Target, an autophagy-related protein from Paramecium: MNSQALEATKTQSVKDYKAQHKLEDRKKRVQQYKEKYPEMTPMVVQKHPKAKIMSLTRPQFLVNQTVKFSEFKNQIRTKLQLSPQQTLFFYCGNNIISDDISLQELYNKYKDREDEFLYLNYSDCEVFGNQID

Starting design, an 81-residue minibinder: MEKEIEELLKLLSEKNRKAAKKLIKEVLKEFPNKPEKHKPKLDKKKGLLTIGDVIISVGPNTIIVSGEDGDPVVIQKFKTK

Computed backbone of the complex, before any changes:
């Protein structure tokens, strides 16, 4: 697929989106997105802090709510230039996300209670679900 | 830029082109860049149109629009029926 709407960077340290943006600004942004694009899922997608995989430079996404998670995952895999043999895991908090869920279902289940973004972390390693910060 | 968008959208099924064109125009209004200052670059083989910092990618049933840093990446899926 092309040189892509998304860019990835090698070895870049990832700053948490919530640490970079005040709660009120995040709330405002989500409400603006919902007003303008009511059928889209507002998302923030970042590398797991401890993962040794490329970071995405543009972490905000608006994705049509009928897109299957597997389809979204393939877009991210392409941006990260992963081979078919490389595994990519996605997490909402400590919960690994299965490929067959729709983004609408995922959003309803895991949207952030305060700002209503859906926060996802990705990793090349499955064991992050039991780590303590 | 209008004609490059229409040419790009030929990669999308015909029934979805009007909706896709409307979405692209609406999203482009949200980006602060002045399209008239940037020459559009269309790559029909890759399904890609670049206008300054804005990148539009079209597949058979999807479009992806990305702008400058701080703008969201928009992914729209269209019906296949």
């Amino acid at each position: 697929m092309n040189s892509q709407a998304l860019e990835a960077t090698k070895t870049q340290s990832v700053k948490d989106y919530k640490a970079q943006h005040k709660l009120e600004d995040r709330k405002k942004r989500v409400q603006q997105y919902k007003e303008k694009y009511p059928e889209m899922t507002p998302m923030v997608v970042q590398k797991h802090p401890k993962a040794k995989i490329m970071s995405l430079t543009r972490p905000q996404f608006l994705v049509n709510q009928t897109v299957k998670f597997s389809e979204f995952k393939n877009q991210i895999r392409t941006k990260l230039q992963l081979s078919p043999q490389q595994t990519l895991f996605f997490y909402c908090g400590n919960n690994i996300i299965s490929d067959d869920i729709s983004l609408q279902e995922l959003y309803n289940k895991y949207k952030d209670r305060e700002d209503e973004f859906l926060y996802l972390n990705y990793s090349d390693c499955e064991v992050f679900g039991n780590q303590i910060d | 830029m209008e004609k490059e968008i229409e040419e790009l959208l030929k990669l999308l099924s015909e029934k979805n082109r009007k909706a896709a064109k409307k979405l692209i125009k609406e999203v482009l209004k949200e980006f602060p860049n002045k399209p008239e200052k940037h020459k559009p670059k269309l790559d029909k083989k890759k399904g890609l149109l670049t206008i300054g910092d804005v990148i539009i990618s079209v597949g058979p049933n999807t479009i992806i629009v990305s702008g400058e840093d701080g703008d969201p990446v928009v992914i729209q899926k269209f019906k296949t029926k």

The site centres on an exposed target strand. Binder strand 5 lies alongside it, with V73 and I75 making backbone hydrogen bonds to target Q60, L62 and N64. Binder helix 2 meets target K36 and Y37, while binder strand 4 reaches target R58 and Q75. All the structures here are modelled, and the effects on binding are predicted from those models rather than measured. Each trial mutates the best design so far, which I call the template.

Trial 1, E30K, is predicted to be harmful. Binder E30 sits in helix 2 and forms a salt bridge with target K36, whereas the lysine only grazes target Y33 and Y37. Binder V73 picks up a contact with target R58, but replacing an attractive charge pair with two positive charges probably costs more.

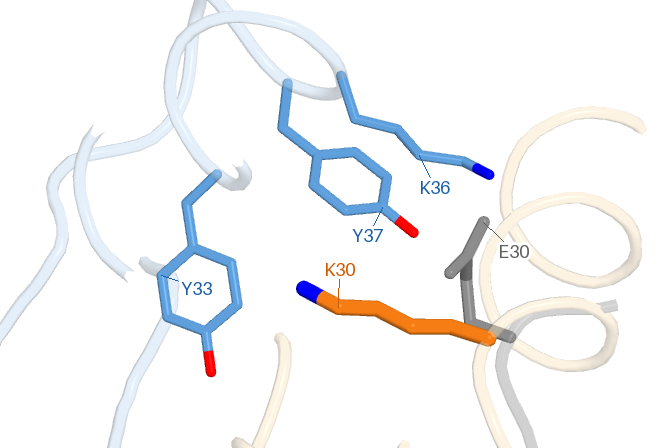
E30K near target Y33, K36 and Y37, with the old side chain in gray, the new one in orange and target residues in blue. The close-ups each come from a single predicted structure, whose polar contacts are dashed; the text follows the consensus of the predictions, so the two can differ.

In trial 2, E26R is predicted to be harmless, with no clear gain. The glutamate, also in helix 2, hardly reaches target Y37. Arginine lies against that ring and hydrogen bonds to the backbone of target K36, while binder E30 packs closer to K36. The cost of ordering a flexible side chain may offset these contacts. The template keeps E26.

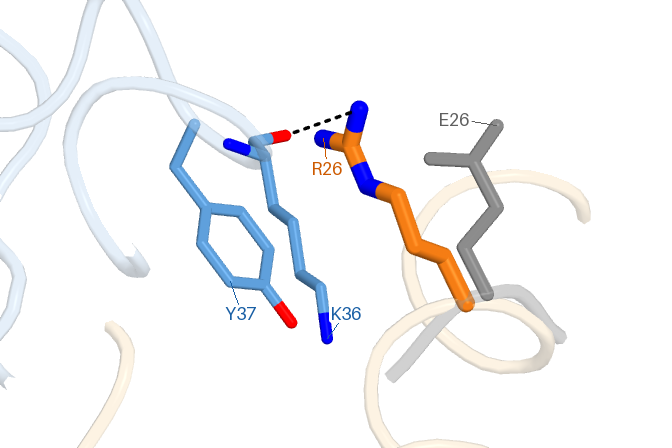
E26R beside target K36 and Y37.

Trial 3 makes I64V in strand 4, which is expected to enhance affinity. Isoleucine rests against target Q75, and the shorter valine only brushes target Q75 and K79. The gains appear elsewhere: binder I55 meets target E7, and binder P72 and I75 both meet target F61. Removing a methyl group may let the sheet settle more snugly. V64 goes into the template.

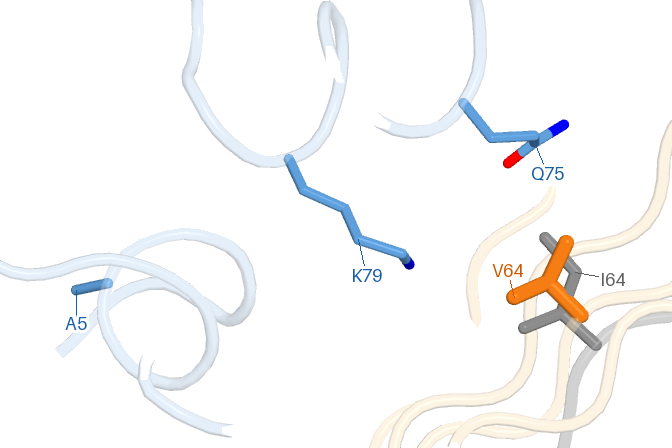
I64V with target A5, Q75 and K79.

For P72F, trial 4, the predicted effect is negative. This proline, just before strand 5, nestles among target Y33, Q60, F61 and L62, and phenylalanine keeps all but F61. Nearby, binder G70 loses its hydrogen bond to target Q60, and binder S66 switches from target R58 to K79, although binder E68 and V73 gain contacts with R58. Proline's rigid ring probably helps hold the loop in a suitable shape.

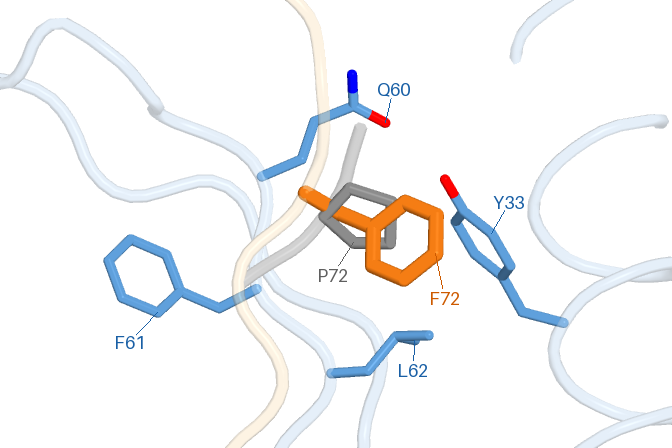
P72F among target Y33, Q60, F61 and L62.

Trial 5, L23Y in helix 2, is predicted to diminish binding. Leucine makes a glancing contact with target Y37, but tyrosine finds no lasting partner on the target. Binder S66 again trades target R58 for K79, and binder K77 loses its packing against target E71. The ring may disturb how the helix sits within the binder.

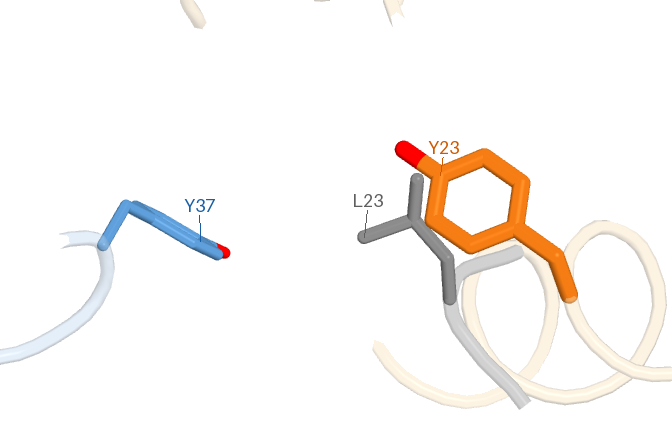
L23Y near target Y37.

S66K, in trial 6, is predicted to destabilize the complex severely. In the template, this strand 4 serine hydrogen bonds to target E7 and R58. The mutant cannot be placed reliably on the target, so there are no new contacts to read. A long, positive side chain plausibly crowds this spot and repels target R58.

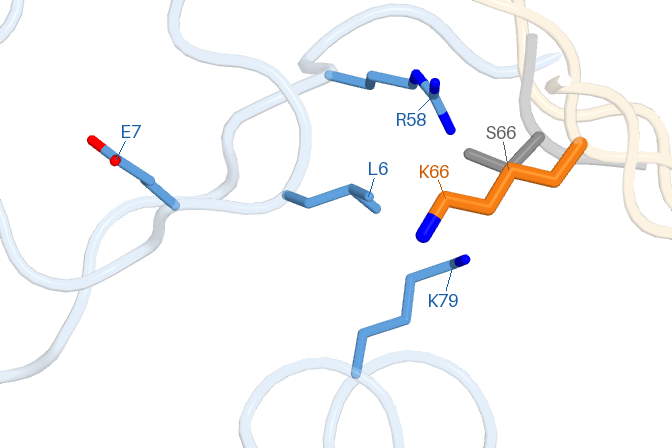
S66K with target L6, E7, R58 and K79.

Trial 7 tries L23M, and it is expected to reduce affinity. Like tyrosine, methionine gives up the light touch on target Y37 and has no consistent contact in its place. So small a loss hardly explains the result. Both mutations may instead reflect how well leucine's shape supports helix 2, and L23 stays.

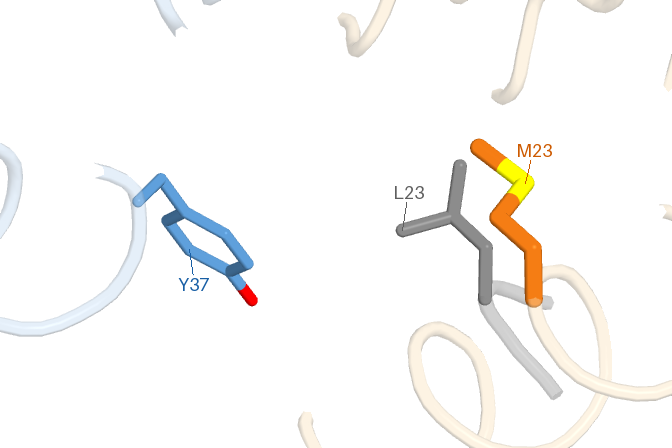
L23M near target Y37.

Trial 8 combines I55F and K77A, and the pair is predicted to be harmful. In strand 3, binder I55 lies against target S3, L6 and E7, whereas phenylalanine contacts target S3 and R58. In strand 5, alanine still touches target V67 but loses the lysine's packing and salt bridge with target E71. Either loss could matter, and the trial cannot separate them.

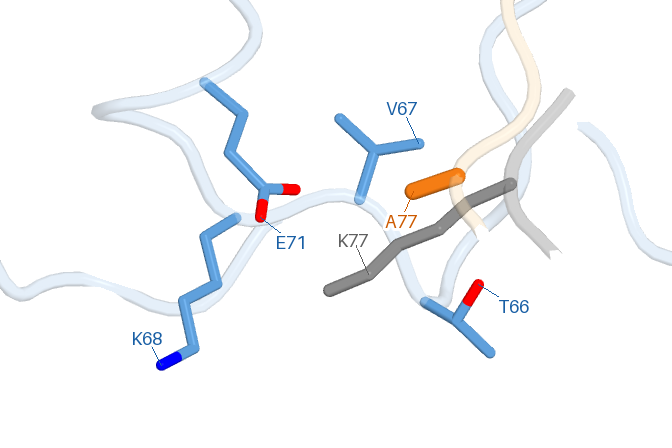
K77A with target T66, V67, K68 and E71.

The predicted effect of L48I, trial 9, is neutral. This strand 2 leucine skims target S3, and isoleucine skims target S3 and Q4. Exchanging similar hydrophobic side chains at the rim of the interface seems to matter little, so L48 remains.

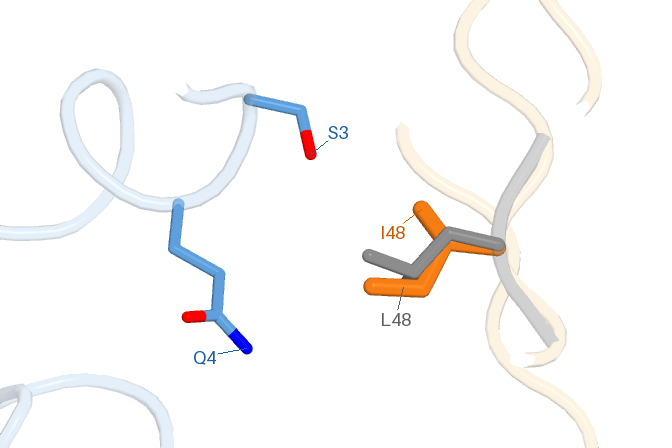
L48I beside target S3 and Q4.

In trial 10, E30W is predicted to diminish binding. Tryptophan spreads over target Y33, K36 and Y37, but it cannot make the glutamate's salt bridge to K36. Taken with E30K, this suggests that a negative charge here is worth more than extra contact with the aromatic rings.

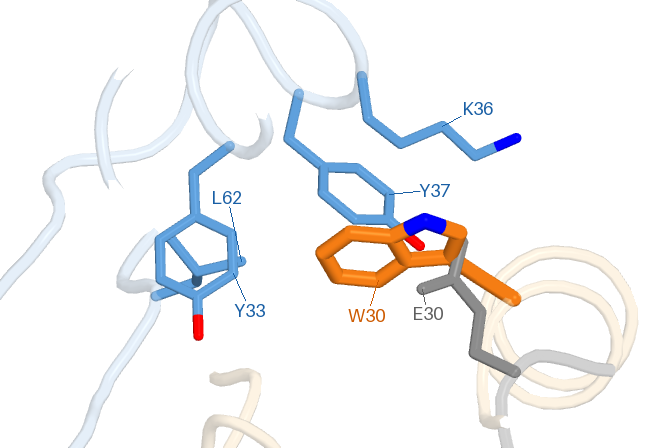
E30W among target Y33, K36, Y37 and L62.

Trial 11, I75F, is expected to reduce affinity sharply. Binder I75 fits among target F61, V63, F72 and Q75. Phenylalanine preserves the backbone bonds to target L62 and N64 and still meets V63 and F72, but it exchanges target F61 and Q75 for V67. Binder I55 also loses target E7, and binder P72 loses target F61. The contacts gained with I64V are thus undone, as though the ring were too large for the hollow and propped the sheet away.

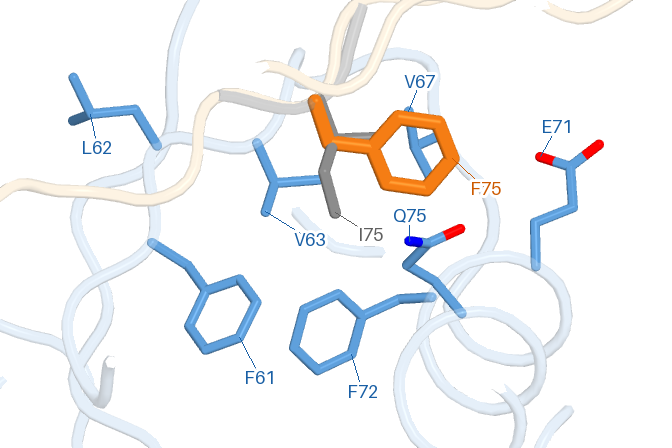
I75F surrounded by target F61, L62, V63, V67, E71, F72 and Q75.

With V73A in trial 12, the predicted effect is strongly negative. Alanine retains valine's backbone bonds to target Q60 and L62 and still touches target F61, while binder S66 shifts from target R58 to K79. These contacts do not account for so large an effect. Alanine buries less surface and favors strands less than a beta-branched residue does, which may weaken the pairing.

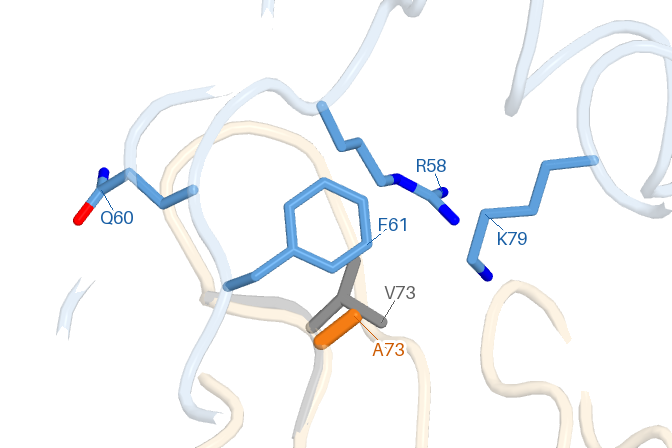
V73A with target R58, Q60, F61 and K79.

Trial 13 pairs T50I with V73T and is predicted to boost binding. In strand 2, binder T50 scarcely reaches target S3, whereas isoleucine packs against target M1 and S3. Threonine at binder position 73 keeps valine's branched shape, its backbone bonds and its contact with target F61. Binder D43 also meets target M1, and binder G70 gains a backbone hydrogen bond to target R29. Better coverage of the target's N-terminus is a plausible reason, but neither mutation is tested alone. Both are carried forward.

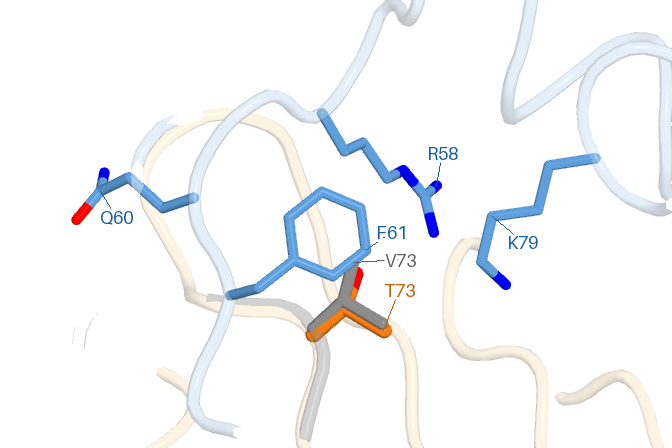
V73T with target R58, Q60, F61 and K79.

D69P, trial 14, is predicted to stabilize the complex. In the loop before strand 5, aspartate lightly touches target T57 and R58, and proline adds only a faint contact with target P59. Binder S66 and G70 actually lose hydrogen bonds to target R58 and R29 respectively, and binder P72 leaves target F61. The contacts do not explain the gain, though proline may stiffen the loop in its bound shape. P69 joins the template.

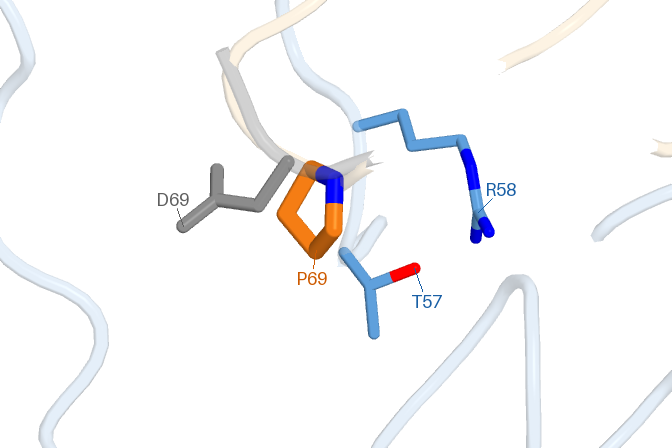
D69P beside target T57 and R58.

Trial 15 makes E30D and S66I together, which is expected to reduce affinity. Aspartate keeps the salt bridge to target K36 and adds a hydrogen bond to target Y37. Binder S66 by now only grazes target E7, R58 and K79, while isoleucine presses against R58. Binder L23, P69 and P72 gain some packing, but binder D53 loses its backbone hydrogen bond to target R58, and binder I55 comes off target L6 and E7.

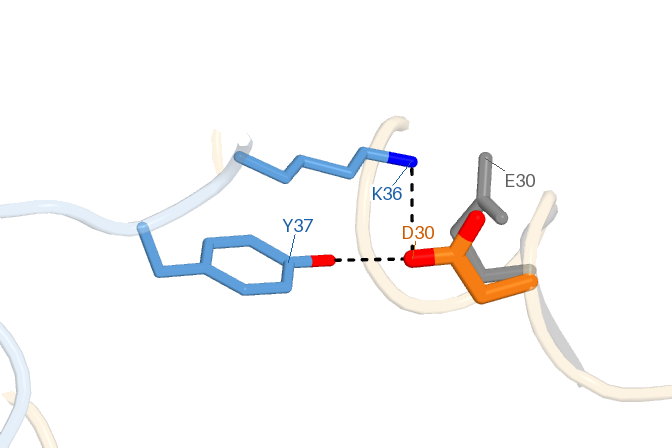
E30D, made together with S66I, beside target K36 and Y37.

Trial 16 tests E30D alone, and it is predicted to be harmless, leaving binding about level. The salt bridge to target K36 survives, and the added hydrogen bond to target Y37 brings no evident benefit. Either acidic residue appears to serve, which points to S66I as the likely cause of the previous result. The template retains E30.

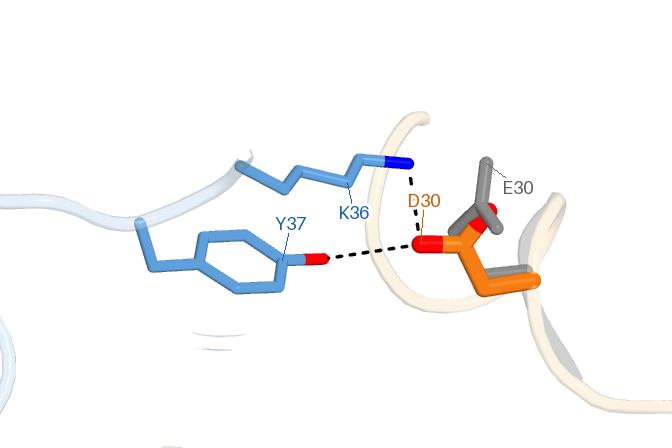
E30D alone beside target K36 and Y37.

In trial 17, S66I plus G70D is predicted to be very harmful. Isoleucine again leans on target R58, with the same losses at binder D53 and I55. Aspartate keeps the loop glycine's backbone bond to target Q60 and adds one to target R29. The drop is larger than in trial 15, hinting that the loop needs glycine's conformational freedom, although G70D is not tested by itself.

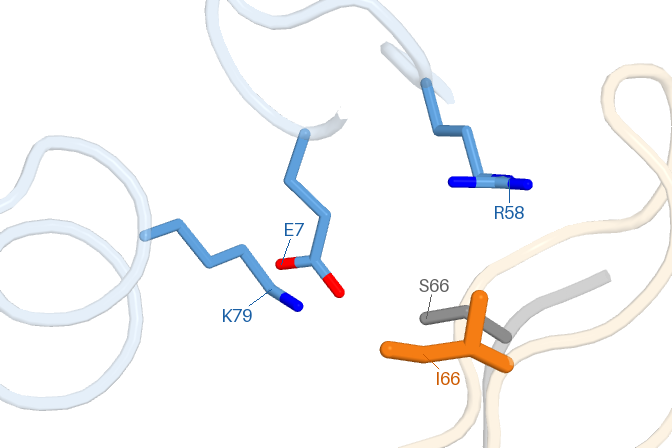
S66I with target E7, R58 and K79.

Trial 18, V64S with P72I, is predicted to diminish binding greatly. Serine replaces valine's light contacts with a hydrogen bond to target K79, and isoleucine touches target Y33, Q60 and L62 just as proline does. Binder T62 gains a hydrogen bond to target Q75, while binder V27 loses its packing with target Y37. Giving up a strand-favoring valine, a rigid proline or both may outweigh the new polar contacts.

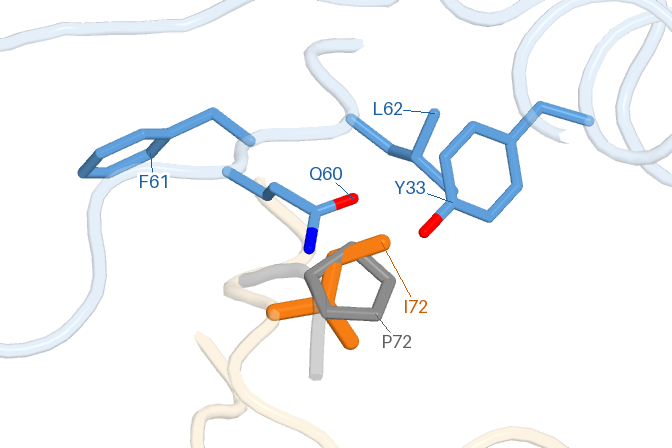
P72I among target Y33, Q60, F61 and L62.

E26K, in trial 19, is expected to leave affinity essentially unchanged. Glutamate only brushes target K36 and Y37, while lysine hydrogen bonds to the K36 backbone and rests on Y37. As with arginine, these presumably exposed contacts seem to add little, and the mutation is not kept.

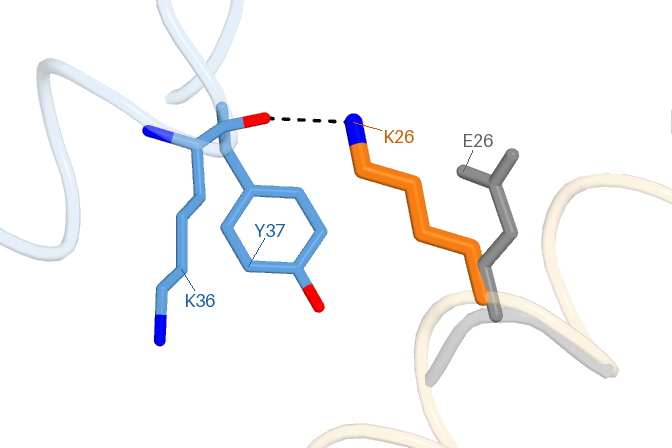
E26K beside target K36 and Y37.

The best design overall comes from trial 14 and carries T50I, I64V, D69P and V73T: MEKEIEELLKLLSEKNRKAAKKLIKEVLKEFPNKPEKHKPKLDKKKGLLIIGDVIISVGPNTIVVSGEPGDPTVIQKFKTK

It is predicted to bind far better than the starting design, and its interface is modelled with confidence.

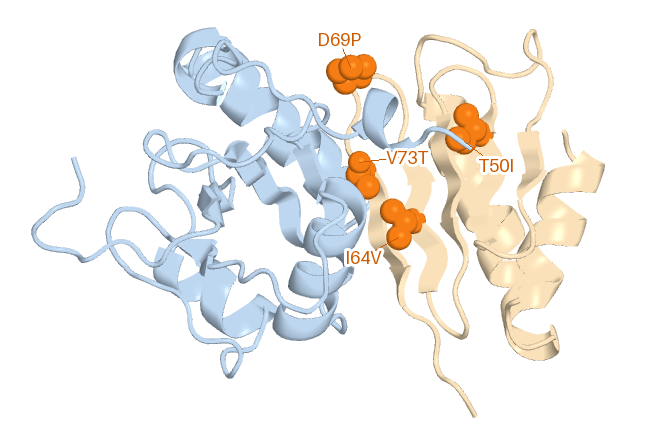
The whole final complex, with the target in pale blue, the binder in pale orange and the side chains that differ from the start as orange spheres.

For this target, the predictions favor a binder strand that pairs with target Q60, L62 and N64 and carries compact, beta-branched side chains. Binder position 73 takes valine or threonine against target F61, and binder position 75 prefers isoleucine among target F61, V63, F72 and Q75. Alanine at the first or phenylalanine at the second is costly even with the backbone pairing intact. The binder loop leading into that strand does best with P69, G70 and P72, supported in strand 4 by valine at 64 and a small serine at 66.

Around this core, the models favor an acidic residue at binder position 30 facing target K36, and leucine at binder position 23. The best design also lays binder I50 and I55 against the target's N-terminal segment and pairs binder K77 with target E71, though the evidence for these comes from double mutations. Binder positions 26 and 48 tolerate the changes tried. The predictions argue against bulk at binder position 66 beside target R58, against large aromatic rings at the positions tested, and against trading a well-fitting side chain for one that merely makes more contacts.